The target is a bacterial L,D-transpeptidase, from a family of enzymes that cross-link the cell wall. Its sequence, possibly a single domain, is: MGFLKDVIDKSYSKRVLFVNKKDQRLRLISQGKVYGEFYVTTARSGQTTISCDCKVGGKFRNIVLRGISRSYAKPVSYWIETTKYSYLFGVHDASWRKNFGTHRFLEDGSLGCINMHLKDIITVYNFVSPGDWFIIR

The binder is a nanobody, which starts as: QVQLQESGGGLVQAGGSLRLSCAVSGITFSVDRLYWYRQAPGKQRELVAIIASDGQAAYADSAKGRFTISRDNTKNTVYLQMDNLKPEDTAVYYCNAFWGGAHYWGQGTQVTVSS

Structure prediction before any mutation:
Amino acid sequence: MGFLKDVIDKSYSKRVLFVNKKDQRLRLISQGKVYGEFYVTTARSGQTTISCDCKVGGKFRNIVLRGISRSYAKPVSYWIETTKYSYLFGVHDASWRKNFGTHRFLEDGSLGCINMHLKDIITVYNFVSPGDWFIIR
Amino acid sequence: QVQLQESGGGLVQAGGSLRLSCAVSGITFSVDRLYWYRQAPGKQRELVAIIASDGQAAYADSAKGRFTISRDNTKNTVYLQMDNLKPEDTAVYYCNAFWGGAHYWGQGTQVTVSS
């Protein structure tokens, strides 16, 4: 309601990549119209996918994401980062994950990033550009 | 006003190592995000590595296991340690910093890896 209205309003200035953690969906919005709706998986219990009114930062292909301890290393084919630059965060494909958009994400979700099926992130990657809205609610 | 200066490039034999540096000036301390990119002749500029202020890093798959990005906040400097260099690593290497809502680029430093 209030979240949706302000998200739609933002779509008149730039494209919007909108992630709704409650329904586990990513929506592409431009000029008040939804151009795509995709399943995502966000953080499991005990972990956090942040909420933010951010923008798209960089877009990258074929990246290995590593944690501070270097015990975590995830190769991904597509990564779209937010402008929350103090740490590595965004949406990427997750070849290790079979199901997306389920209510089981609290049990088997990510460690913080937003995961998408490879076929879906290709569409999202081609839709957005740096500086577009990246909204996570 | 914000300036980035790369250094440490040069000619090295395959299998060798180089350490690139990028000194950031014209800002106060605490750049949130630093990048290394490279561009070989006839190719597009490509990401090599990223470091965030919390120390998390990301690497292009081509750099995995051979390159290490790090930062020294006391010198406002980012480094790229490049080991086991291959001829395919020959390129101009650029640093990039995000500060004050914008990205800033250095002029680049040439790395040439001979066989």

The site combines strand residues, including F60, V64, R66 and E81, with loop residues, including I68, R70 and the stretch from T83 to L88. Numbering runs sequentially along each chain, without an antibody scheme, and every mutation is in the binder. All structures and binding outcomes here come from computation, and none has been measured.

Which is predicted to bind more strongly, the starting design or a mutant with D to N at position 32, F to L at position 98 and H to Y at position 103? D32 in CDR1 and F98 in CDR3 rest on target Y85, which H103 only grazes.

Prediction: The mutant appears stronger and becomes the best design so far. N32 stays on target Y85, and L98 moves to T83. Y103 lies against target G57 and hydrogen-bonds to E81 and the G58 backbone. Its longer reach plausibly helps, though the three mutations share the credit.

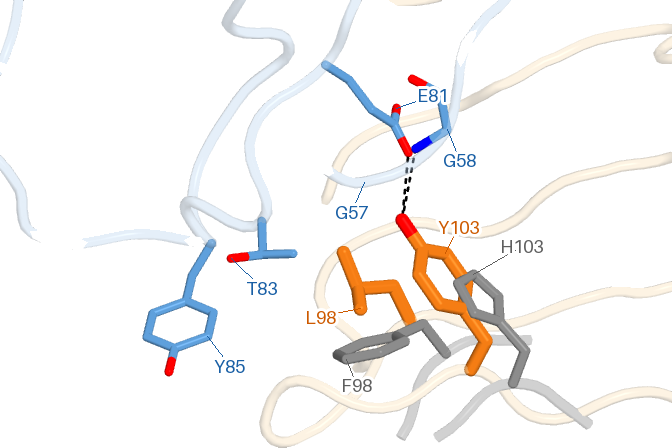
H to Y at position 103 and F to L at position 98 near target G57, G58, E81, T83 and Y85, with old side chains gray, new ones orange and target residues blue. Only one of the repeated predictions is pictured each time, with dashes for its possible hydrogen bonds; a bond that most other predictions lack is treated as absent in the text.

Is there a predicted binding penalty for N to E at position 32 with Q to M at position 56? N32 touches target Y85, and Q56 in CDR2 touches L88.

Prediction: Yes, a penalty. M56 adds contacts with target G67 and I68, but E32 shifts to S86, and binder S53 loses a hydrogen bond to that residue's backbone. The added packing may not repay the disturbance along this loop.

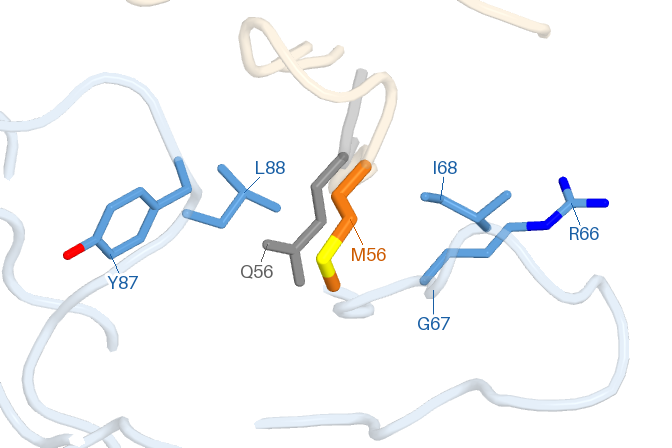
Q to M at position 56, near target G67, I68 and L88.

Is it bad news to combine I to V at position 50, A to G at position 52 and L to D at position 98? I50 meets target F60, A52 meets Y87 and L88, and L98 meets T83.

Prediction: Yes, binding suffers badly. No reliable bound arrangement emerges, so contacts cannot explain the loss. Trimming two nonpolar side chains and charging a third could remove too much hydrophobic surface.

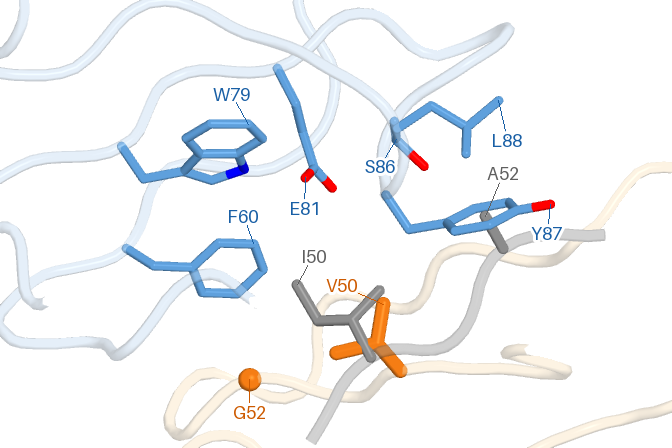
I to V at position 50 and A to G at position 52, near target F60, Y87 and L88.

How does the best design so far rank against N to R at position 32, A to V at position 52 and Y to H at position 103? N32 touches target Y85, A52 touches Y87 and L88, and Y103 reaches G57, G58 and E81.

Prediction: The best design so far binds much more strongly. V52 keeps the same partners, but R32 only brushes target S86 and H103 has no stable contact. Losing tyrosine's hydrogen bonds is a likely contributor.

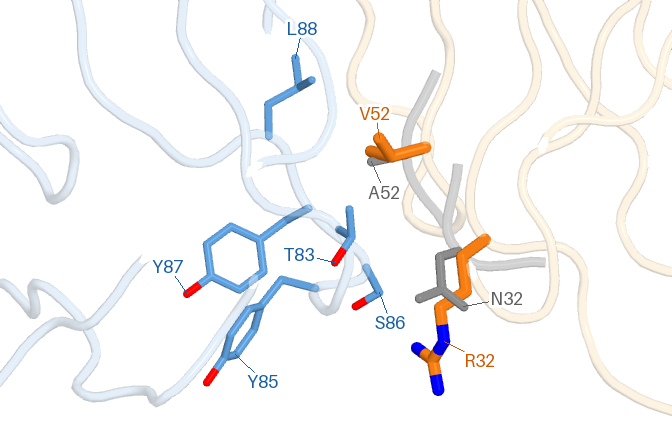
A to V at position 52 and N to R at position 32, near target Y85 through L88.

Does modelled binding pay a price for A to V at position 58 with Y to R at position 103? A58 in CDR2 sits on target L65, while Y103 hydrogen-bonds to G58 and E81.

Prediction: It does. V58 trades target L65 for I63, W79 and L88, and binder Y37 leaves target F60. R103 forms a salt bridge with target E81 but gives up G57 and G58, so charge pairing may be a poor substitute for the ring's fit.

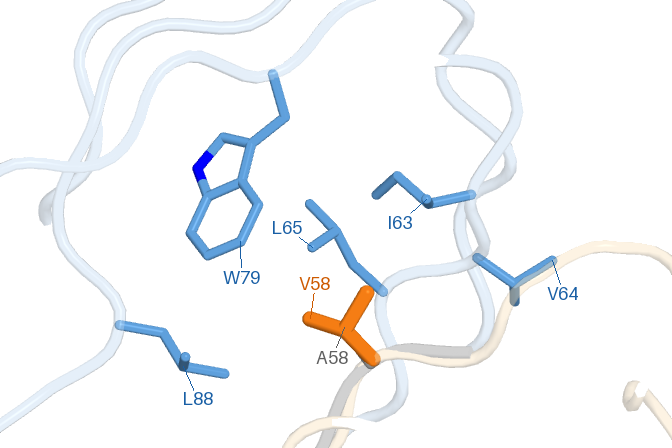
A to V at position 58, near target I63, L65, W79 and L88.

Does it hurt to make A to E at position 57 and G to E at position 101? A57 pairs backbone to backbone with target R66, and G101 in CDR3 has no lasting contact.

Prediction: No, binding rises, and this is now the best design so far. E57 keeps the backbone bond and adds a salt bridge to target R70, while E101 settles against K84. Both acids sit by basic residues, which probably suits them.

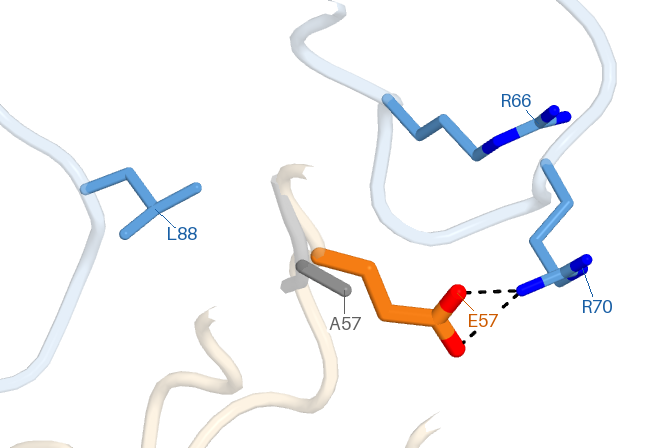
A to E at position 57, near target R66 and R70.

Which is expected to be stronger, this design or one with N to S at position 32, E to F at position 57 and Y to M at position 103? Here N32 touches target S86, E57 pairs with R66 and R70, and Y103 contacts G57, T83 and E81.

Prediction: The best design so far wins by a wide margin. F57 keeps the backbone bond and leans on target R66, but cannot form the R70 salt bridge. S32 and M103 hardly reach the target. Losing two polar anchors together likely matters.

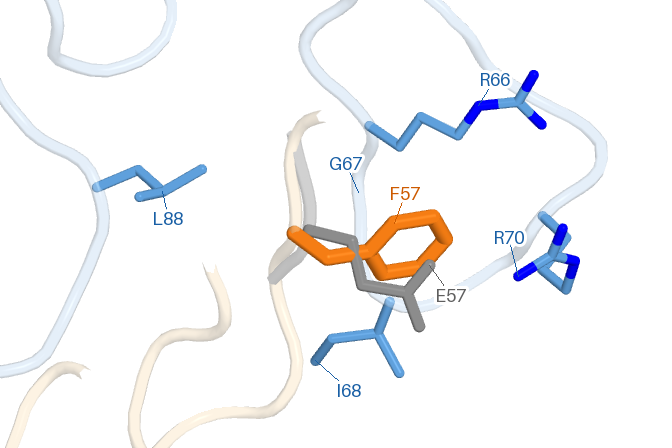
E to F at position 57, near target R66 and R70.

Is there any penalty for S to N at position 30, V to P at position 31 and D to N at position 54? The two CDR1 residues make no stable contact, and D54 in CDR2 touches target Y87.

Prediction: None; it is a bonus, and the mutant becomes the best design so far. N54 contacts target I68, S86 and Y87, with a backbone bond to S86. Binder R33 and Q56 gain hydrogen bonds to the target backbone, though S53 loses one to S86. A neutral amide may settle here more easily than an acid. N30 and P31 remain out of contact, but proline could help by stiffening CDR1.

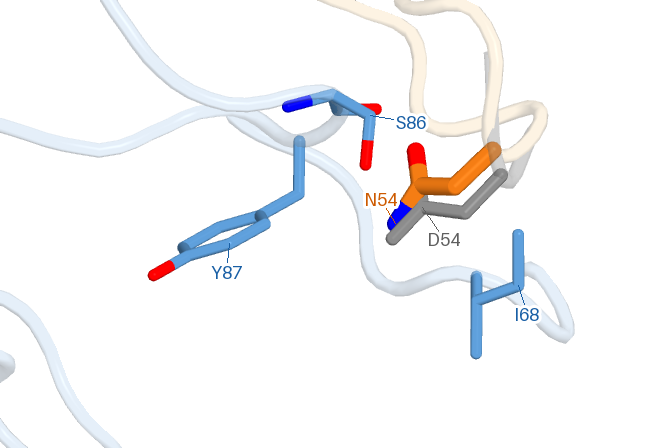
D to N at position 54, near target I68, S86 and Y87.

Is there trouble in R to H at position 33, A to S at position 52 and Y to T at position 59? R33 forms a salt bridge with target E81 and bonds to the backbone of T82, K84, Y85 and Y87. A52 touches Y87 and L88, and Y59 pairs with the V64 backbone.

Prediction: The news is neutral, so the best design so far stays. S52 and T59 preserve their contacts. H33 drops arginine's network and rests on target Y87 and L88, while binder N32 picks up bonds to the K84 and Y85 backbone, perhaps compensating.

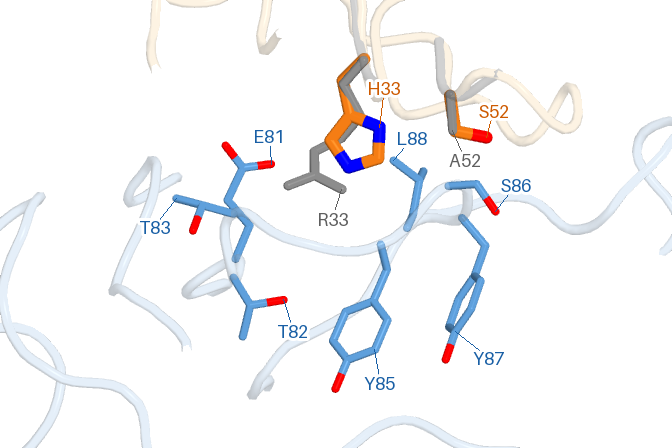
R to H at position 33 and A to S at position 52, near target E81, Y85, Y87 and L88.

Where does R to W at position 33 with Q to E at position 56 rank? R33 holds target E81 and the adjoining loop. Q56 touches I68 and L88 and bonds to the R66 and L88 backbone.

Prediction: Far below the best design so far. W33 keeps bonds to target Y85 and Y87 but loses the salt bridge, and E56 loses the R66 bond. Since the histidine mutant manages without that bridge, tryptophan's bulk or the new acid may be responsible.

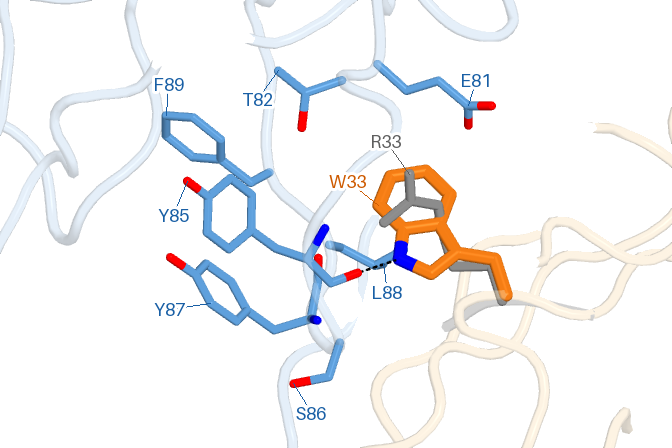
R to W at position 33, near target E81, Y85, Y87 and L88.

Is there a cost to Y to V at position 35, N to Y at position 54 and E to D at position 101? Y35 touches target F60 and hydrogen-bonds to E81, N54 meets I68, S86 and Y87, and E101 meets T83 and K84.

Prediction: Yes, a large one. D101 hydrogen-bonds to target T83, but V35 loses contact, Y54 only skims I68, and binder R33 sheds three backbone partners. Valine seems too short for its position, and tyrosine perhaps too bulky.

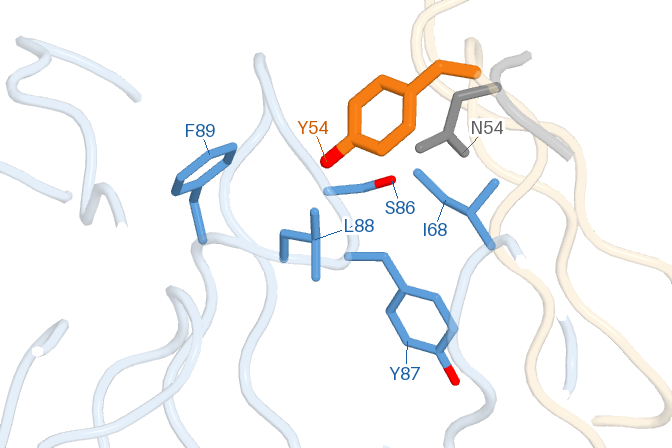
N to Y at position 54, near target I68, S86 and Y87.

Does computed binding suffer from R to F at position 33, A to R at position 52 and N to L at position 54? All three original residues contact target Y87, and R33 also pairs with E81.

Prediction: Yes, severely. The mutant finds no dependable placement, leaving no contacts to interpret. Crowding is plausible, with a long arginine replacing alanine against target Y87 and L88.

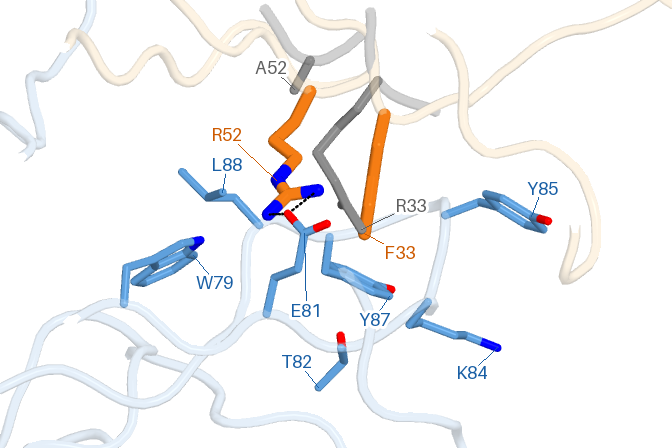
R to F at position 33 and A to R at position 52, near target E81, Y87 and L88.

Which is predicted to bind better, the best design so far or G to I at position 55 with Y to R at position 59? G55 in CDR2 has no steady partner, and Y59 pairs with the target V64 backbone.

Prediction: The best design so far, by a long way. R59 keeps the backbone bond but brings positive charge near target R66 and R70. I55 makes a backbone hydrogen bond with R70, and binder E57 gains a salt bridge to R66, yet N54 loses target I68 and S86. Repulsion and a distorted turn are both possible causes.

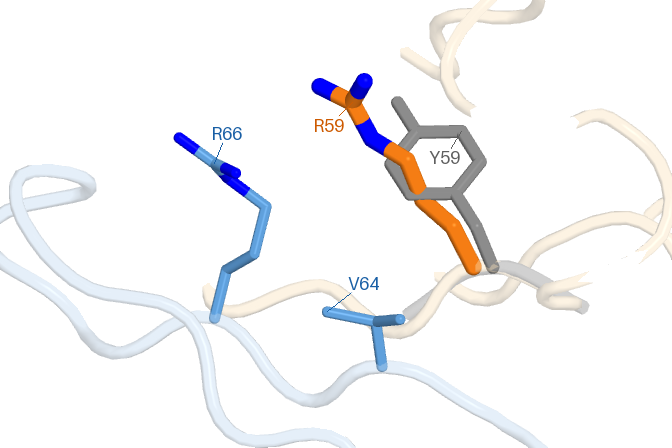
Y to R at position 59, near target V64 and R66.

Does any penalty follow Y to F at position 35, G to N at position 55 and A to I at position 58? Y35 meets target F60 and E81, G55 has no stable contact, and A58 rests on L65.

Prediction: Yes, a heavy one. Lacking the hydroxyl, F35 loses target E81 and scarcely touches F60, and N55 finds no partner. I58 reaches more hydrophobic residues, but binder A52 leaves target Y87, hinting that the extra bulk displaces CDR2.

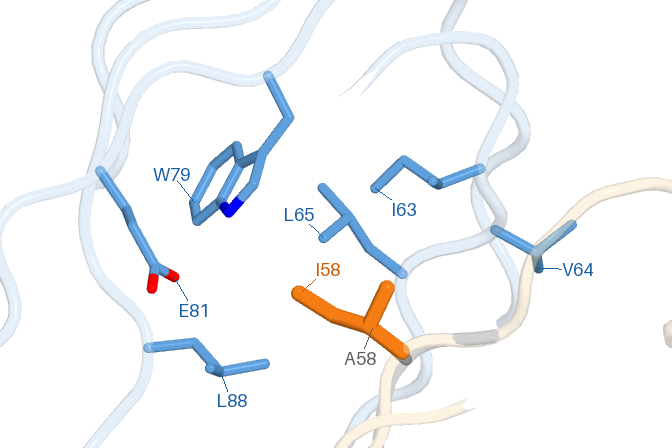
A to I at position 58, near target I63, L65, W79 and L88.

Is it bad news to make N to I at position 54, Q to E at position 56 and Y to M at position 59? Each original residue hydrogen-bonds to the target backbone: N54 at S86, Q56 at R66 and L88, and Y59 at V64.

Prediction: Yes, binding weakens. M59 keeps its bond, but I54 loses target S86 and E56 again loses R66. Unlike glutamine, a charged glutamate side chain cannot donate a hydrogen bond, which may contribute.

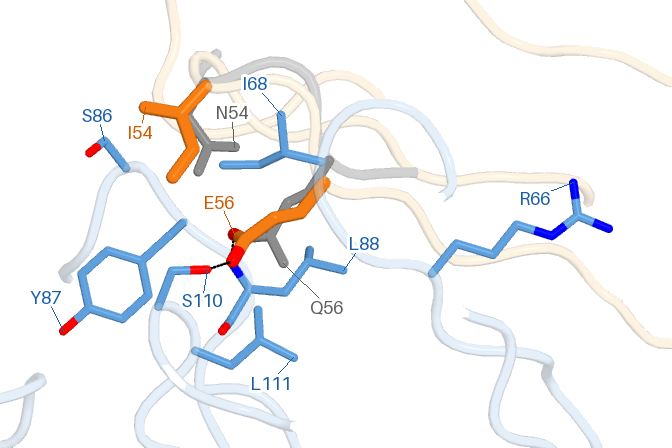
Q to E at position 56 and N to I at position 54, near target R66, I68, S86 and L88.

How does the best design so far compare with N to D at position 32, S to A at position 53 and Q to R at position 56? N32 touches target Y85, S53 bonds to the S86 backbone, and Q56 bonds to R66 and L88.

Prediction: They look equivalent, and the mutations are not kept. D32 stays on target Y85, A53 retains the backbone pairing with S86, and R56 still bonds to R66 and touches I68 and L88. These preserved contacts may explain the tolerance.

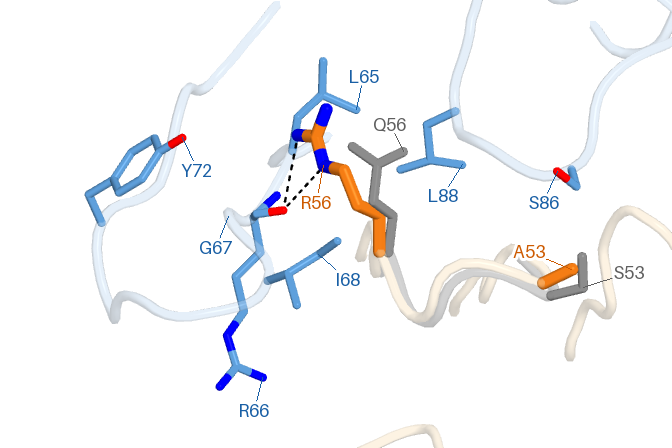
Q to R at position 56 and S to A at position 53, near target R66, I68, S86 and L88.

The best design overall accumulates N30, P31, N32, N54, E57, L98, E101 and Y103. It is predicted to bind far better than the start, with a confidently modelled interface. Its sequence is: QVQLQESGGGLVQAGGSLRLSCAVSGITFNPNRLYWYRQAPGKQRELVAIIASNGQEAYADSAKGRFTISRDNTKNTVYLQMDNLKPEDTAVYYCNALWGEAYYWGQGTQVTVSS

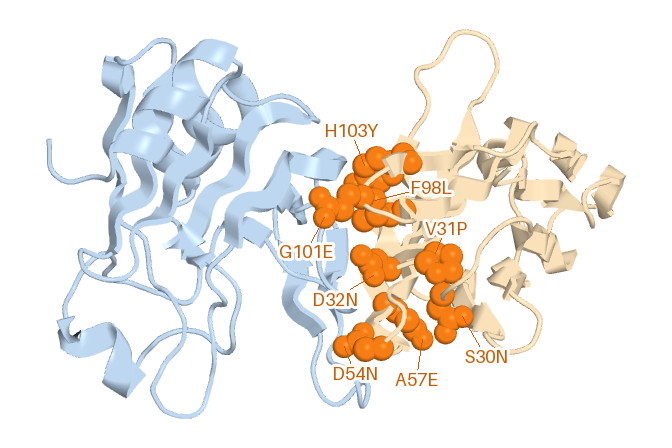
The final complex, with the target pale blue, the binder pale orange and side chains that differ from the start as orange spheres.

So what does this target want? Because mutations always come in groups, each preference is an inference. The predictions favor tyrosines at binder positions 35 and 103, which offer a ring for packing and a hydroxyl for target E81. Binder R33 also holds E81 and the neighboring loop, although histidine is tolerated in one combination. Nonpolar L47 and I50, along with Y37, cover target F60, and L98 meets T83.

In CDR2, the predictions favor backbone pairing with target S86, R66 and V64, small residues at 52 and 58, asparagine at 54, glycine at 55 and a hydrogen-bond donor at 56. Glutamates at 57 and 101 suit target R70 and K84. The predictions disfavor bulk at 52 and 58, large hydrophobic groups at 33 and 54, glutamate at 56 and positive charge at 59, even when such changes add contacts.